Changing a Nanobody at the Surface of Transcription Factor Pcc1

The surface of Pcc1 covered by this binder has three parts: a helix from N29 to E38, a loop from S39 to N44, and a strand from Q48 to Y54, with H63 alongside. It is a mixed surface. D33 and E38 are acidic, A36 and L37 are greasy, Y32 and Y41 are aromatic, and the loop and strand expose backbone that can form hydrogen bonds. The target is the transcription factor Pcc1 from the Asgard group.

Target sequence: MRVNEMRVQAINSIDMTLKFQLSDSKTCNLLYDALALESGYNPNDRAQAQLKIYNNLLILEIHAKDPISARASINSFMKWIDLSLQIISITGKNKI

The binder is a nanobody, a single antibody domain that grips mainly through three loops, CDR1, CDR2 and CDR3, carried on a framework. Residues are numbered sequentially along each chain.

Starting binder sequence: EVQLVESGGGLVQAGGSLRLSCVASGISISRHVLAWYRQPPGNERDWVATIVSERTKYADSVKGRFTVSRDNAKNTLYLQMNSLEPEDTATYYCWDNQNRIWGQGTLVTVSS

In the starting design, binder residue R31 in CDR1 pairs with D33 of the target, CDR2 lies over A36 and L37, and CDR3 reaches the strand through N97, Q98 and R100. The structures and all the binding effects below are computed by a prediction model; none was measured in a laboratory. Each variant is compared with the best design so far and replaces it only if predicted to bind better.

1. The first mutation is R100K, in CDR3. After R100K, the binder is predicted to bind much more loosely. R100 rests against Q50 and H63 of the target and hydrogen-bonds to H63. For K100 the model finds no placement it can trust. Lysine keeps the positive charge, so charge alone is probably not what makes arginine useful here.

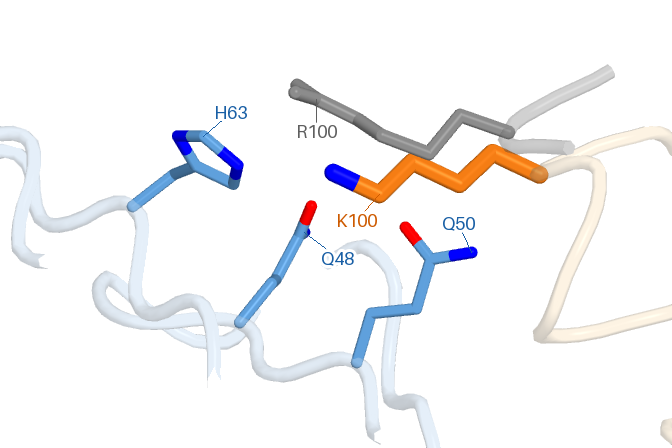
Close-up of R100K with target residues Q48, Q50 and H63; the old side chain is gray, the new one orange and the target's residues blue. Only one of the repeated predictions is pictured each time, with dashes for its possible hydrogen bonds; the text goes by what most predictions agree on, which may be fewer bonds.

2. The next mutation, Q98R, is also in CDR3. Predicted affinity after Q98R stands below that of the best design so far. The side chain of Q98 hydrogen-bonds to Y32 and to the backbone of L51, whereas R98 has no reliable modelled position. The added positive charge may be unwelcome, but the contacts cannot confirm it.

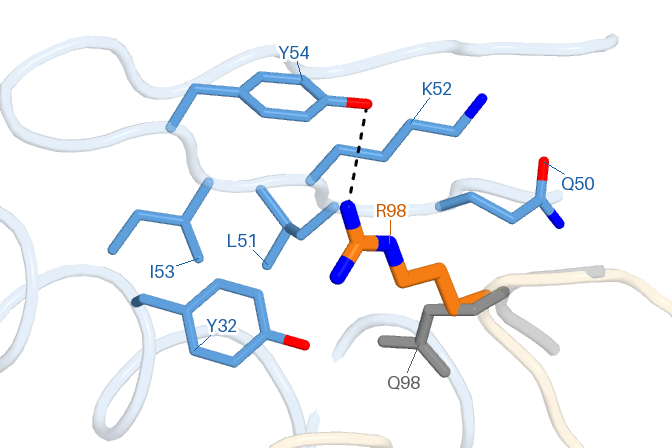
Close-up of Q98R with target residues Y32, Q50, L51, K52, I53 and Y54.

3. N97T changes the neighboring CDR3 residue. With N97T, the predicted association of the binder with the target seems to deteriorate badly. The N97 side chain hydrogen-bonds to Q50 and to the backbone of S39 and A49, and it also rests against Q50. T97 cannot be placed with confidence. Threonine is polar but lacks asparagine's amide group, which may be what this spot needs.

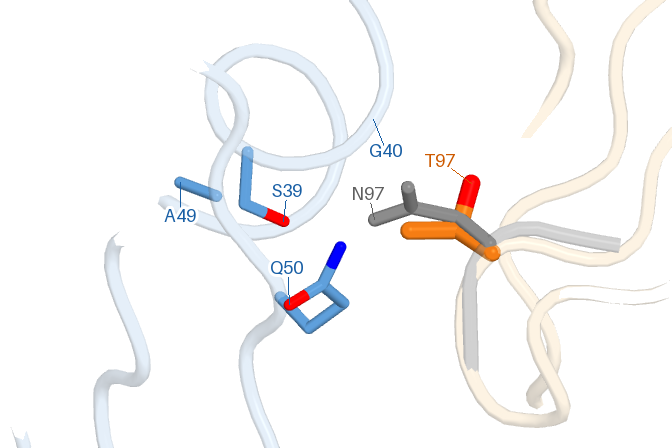
Close-up of N97T with target residues S39, G40, A49 and Q50.

4. A35R alters CDR1. A35R leaves the predicted hold of the binder on the target tighter than in the best design so far. A35 has no steady contact with the target. R35 hydrogen-bonds to S39 and to the backbone of S39 and G40, and lies against Y41. Elsewhere, Y37 and E44 of the binder gain hydrogen bonds to the Y41 backbone and to N44, while K57 loses Y41 and N97 loses the S39 backbone. A long, polar side chain probably suits this loop. R35 is carried forward.

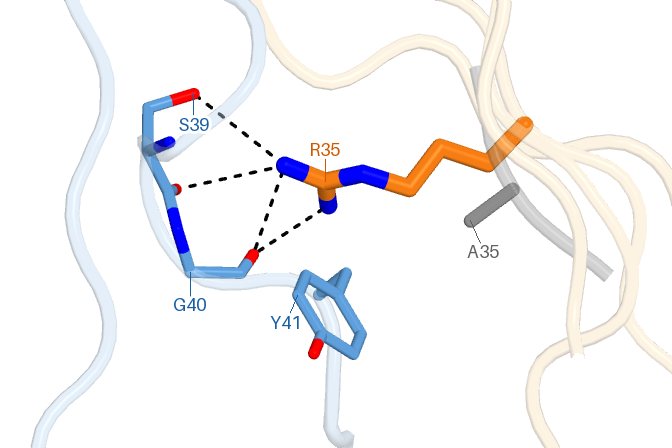
Close-up of A35R with target residues S39, G40 and Y41.

5. N97R returns to CDR3. The predicted call for N97R is that it sharply reduces binding. In the current best design, N97 hydrogen-bonds to the A49 backbone and rests against Q50. R97 has no dependable pose. Arginine is much larger than asparagine and charged, and either difference could be at fault.

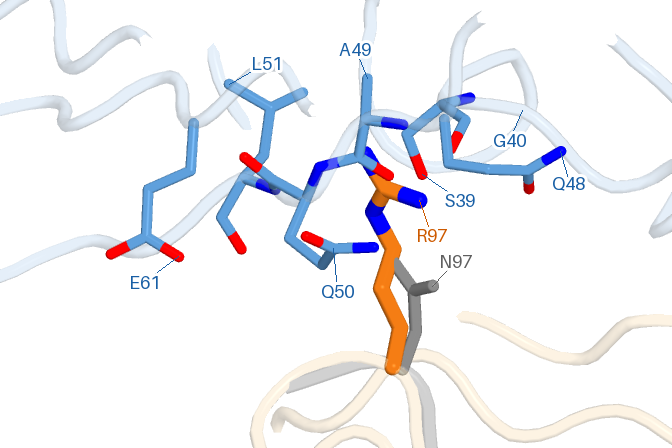
Close-up of N97R, the variant laid onto the earlier design's pose, with target residues S39, G40, Q48, A49, Q50, L51 and E61.

6. R35W revisits CDR1. For the R35W variant, predicted binding to the target deteriorates greatly. R35 holds S39 and the backbone of S39 and G40 by hydrogen bonds and touches Y41; the model cannot settle W35. Tryptophan brings size and aromaticity, but not arginine's charge or its capacity for several hydrogen bonds, which seems the likelier need.

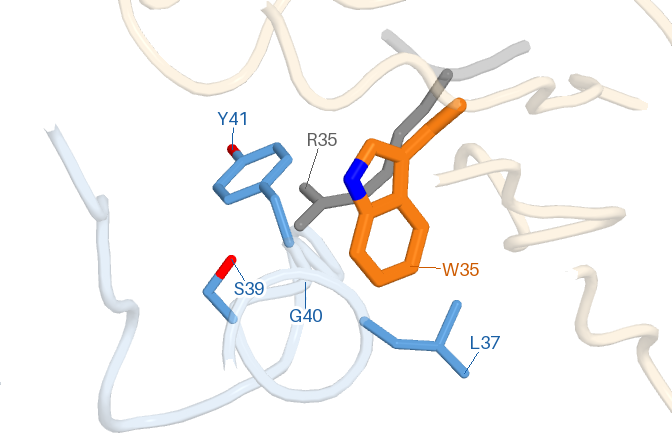
Close-up of R35W with target residues L37, S39, G40 and Y41.

7. T50I is in CDR2. After T50I, the binder is predicted to bind far more loosely. T50 sits against L37, and I50 receives no trustworthy position. Greasy isoleucine might be expected to suit leucine, but it is bulkier than threonine and lacks its hydroxyl. The contacts do not show which difference matters.

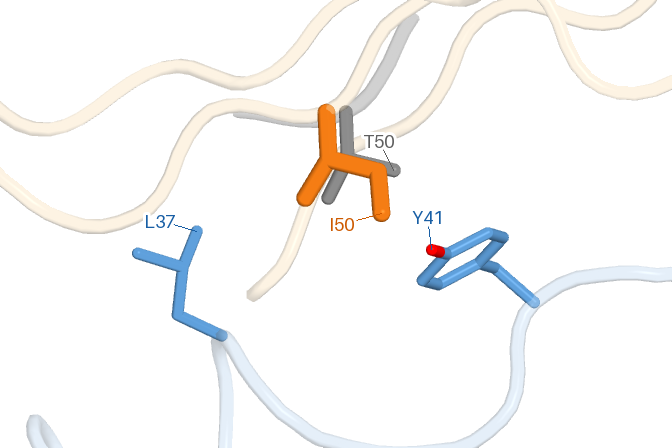
Close-up of T50I with target residues L37 and Y41.

8. R100H places an aromatic ring in CDR3. Predicted affinity after R100H stands below that of the best design so far. H100 still lies against Q50, but both the contact and the hydrogen bond to H63 disappear. Histidine is shorter than arginine, which may explain the lost reach.

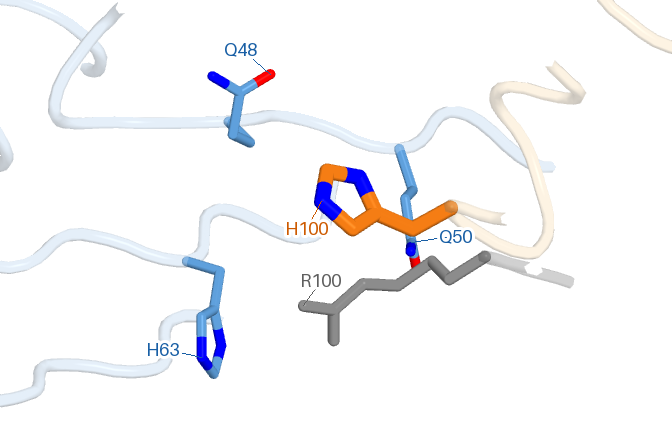
Close-up of R100H with target residues Q48, Q50 and H63.

9. R100Y tries a larger aromatic side chain at the same position. With R100Y, the predicted association with the target seems to deteriorate. Y100 touches Q50 and adds a hydrogen bond to it, yet nothing connects it to H63. The new bond apparently does not make up for that loss.

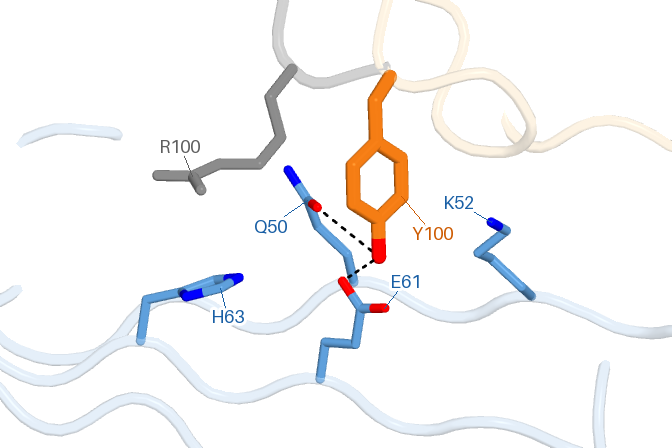
Close-up of R100Y with target residues Q50, K52, E61 and H63.

10. R100L makes the position greasy. R100L leaves the binder's predicted hold looser than in the best design so far. L100 keeps Q50 and loses H63, as leucine has no polar group to bond with it. Three other binder contacts also go: K57 with L37, N97 with the A49 backbone, and Q98 with the L51 backbone.

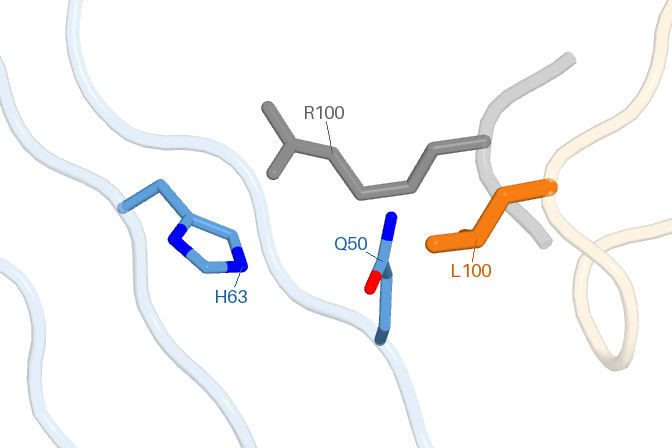
Close-up of R100L with target residues Q50 and H63.

11. Q98W puts a large aromatic side chain in CDR3. The predicted call for Q98W is that it strongly enhances binding. The hydrogen bonds from Q98 to Y32 and the L51 backbone are gone, and T50 no longer rests against L37. In exchange, W98 covers K52, I53 and Y54. A broad aromatic surface probably suits this stretch, with its greasy and aromatic neighbors. W98 joins R35 in the new best design.

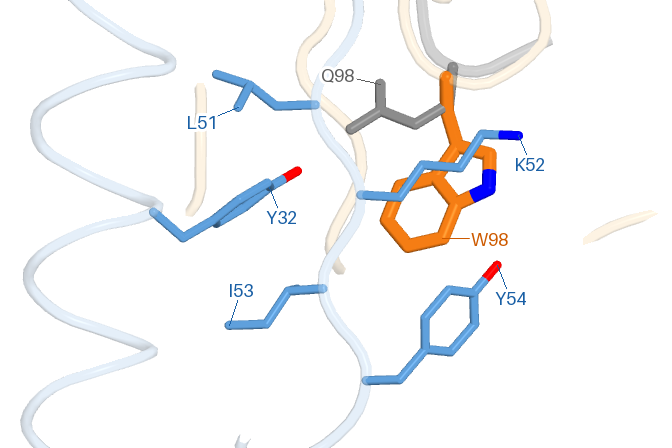
Close-up of Q98W with target residues Y32, L51, K52, I53 and Y54.

12. N97K tests the residue beside W98. For the N97K variant, predicted binding to the target deteriorates greatly. Yet K97 retains the hydrogen bond to the A49 backbone and the contact with Q50. T50 regains L37, while E44 loses its bond to N44. These changes hardly explain so large a drop; lysine's length and charge may simply fit poorly.

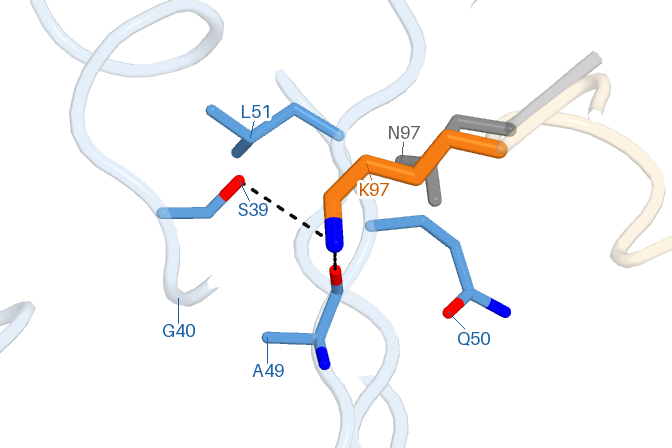
Close-up of N97K with target residues S39, G40, A49, Q50 and L51.

13. S53R is in CDR2. After S53R, the binder is predicted to bind more tightly. S53 makes a hydrogen bond to D33; R53 forms a salt bridge with D33 and lies against N29. K57 also gains a hydrogen bond to the L37 backbone. R31 gives up its own salt bridge with D33 and its contact with Y32. Positive arginine probably suits acidic D33 from this position. R53 is carried forward with R35 and W98.

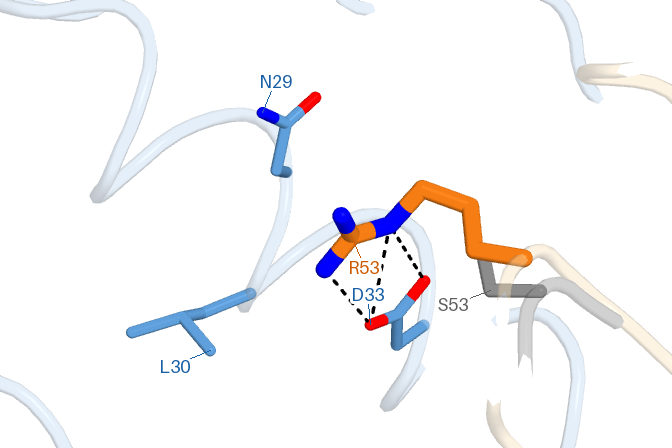
Close-up of S53R with target residues N29, L30 and D33.

14. R35S shortens the CDR1 side chain. Predicted affinity after R35S stands far below that of the best design so far. R35 bonds to S39 and the G40 backbone and touches Y41, whereas S35 only grazes G40. N97 and R100 gain hydrogen bonds to Q50 and H63, but V33, V52 and R53 lose contacts with Y32, D33 and N29. Serine is polar but probably too short.

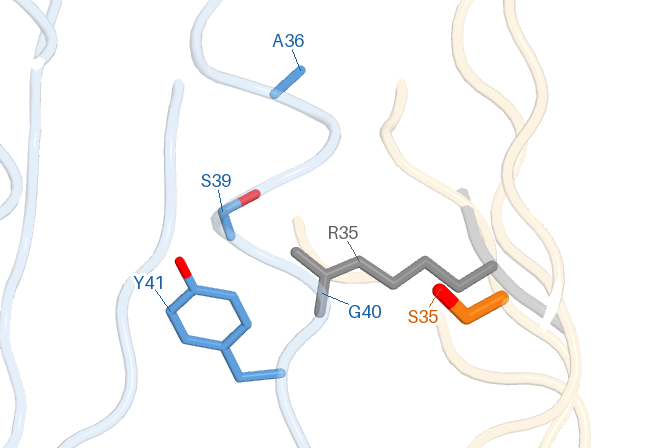
Close-up of R35S with target residues A36, S39, G40 and Y41.

15. T56L makes a CDR2 residue greasier. With T56L, the predicted association with the target seems to hold at about the same level. Both T56 and L56 make only marginal contact with L37, so there is little to gain or lose. V52 drops its contact with D33, without clear effect.

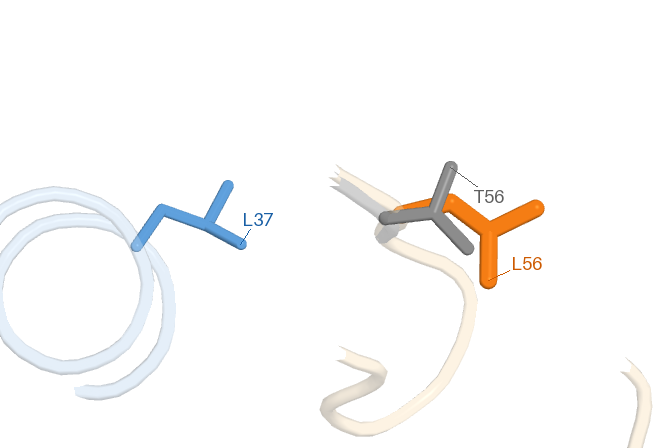
Close-up of T56L with target residue L37.

16. R53E reverses the charge in CDR2. R53E leaves the predicted hold looser than in the best design so far. The salt bridge to D33 and the contact with N29 vanish, and E53 just grazes D33. R31 takes back its salt bridge with D33, but the loss is not offset. Two negative charges facing each other probably repel.

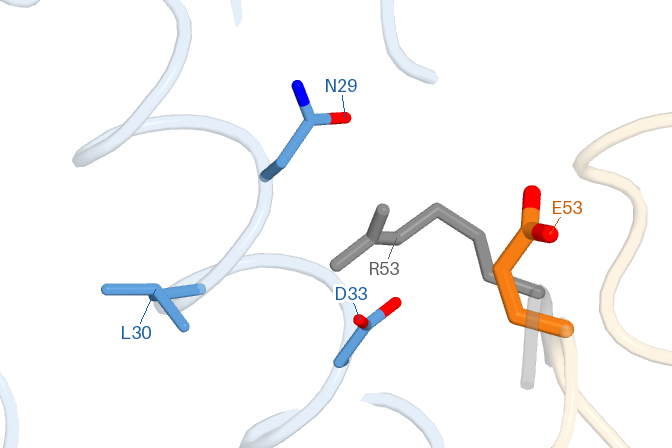
Close-up of R53E with target residues N29, L30 and D33.

17. T56W installs a much larger side chain in CDR2. The predicted call for T56W is that it does next to nothing to binding. W56, like T56, has only a slight contact with L37, so its extra aromatic surface seems to go unused.

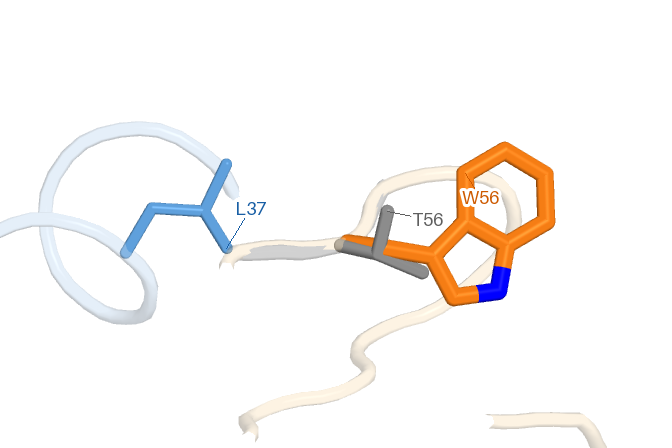
Close-up of T56W with target residue L37.

18. T50I is tried again, now alongside R35, W98 and R53. For this T50I variant, predicted binding to the target deteriorates. T50 and I50 both touch A36 and L37 only lightly, while R35 loses its contact with Y41. That lost contact may contribute, but the direct contacts of residue 50 explain little.

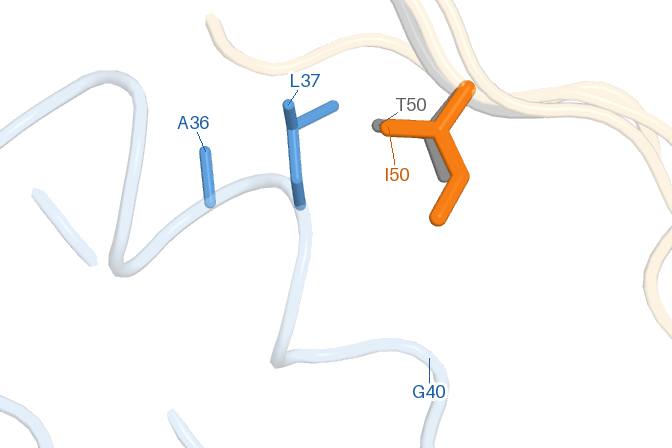
Close-up of T50I with target residues A36, L37 and G40.

The overall best is therefore the starting design with A35R + S53R + Q98W, predicted to bind far better than the start.

Final binder sequence: EVQLVESGGGLVQAGGSLRLSCVASGISISRHVLRWYRQPPGNERDWVATIVRERTKYADSVKGRFTVSRDNAKNTLYLQMNSLEPEDTATYYCWDNWNRIWGQGTLVTVSS

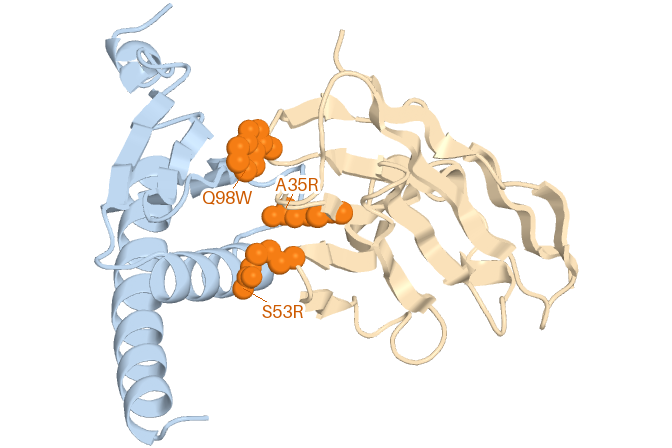
The whole final complex, with the target pale blue, the binder pale orange and the side chains that differ from the start as orange spheres.

What this target wants from a binder, as far as the predictions favor anything, begins with arginine at position 35. It reaches S39, G40 and Y41, and alanine, tryptophan and serine all fare worse there. At position 53, a positive side chain suits D33: arginine is favored over serine, and glutamate is to be avoided. At position 98, tryptophan against K52, I53 and Y54 is favored over glutamine and arginine, though no other aromatic was tried.

Two original residues are best kept. N97 is favored over threonine, arginine and lysine, so a compact amide seems right, even though the lysine contacts do not show why. R100 is favored over lysine, histidine, tyrosine and leucine; contact with Q50 alone appears insufficient, and reaching H63 seems to matter. Threonine at position 50 is also favored over isoleucine in both settings tested, for reasons that remain unclear. Position 56 tolerates leucine and tryptophan but offers little to gain. R31, V33, V52 and K57 also touch the target in the final model, but they were never changed, so their importance remains untested.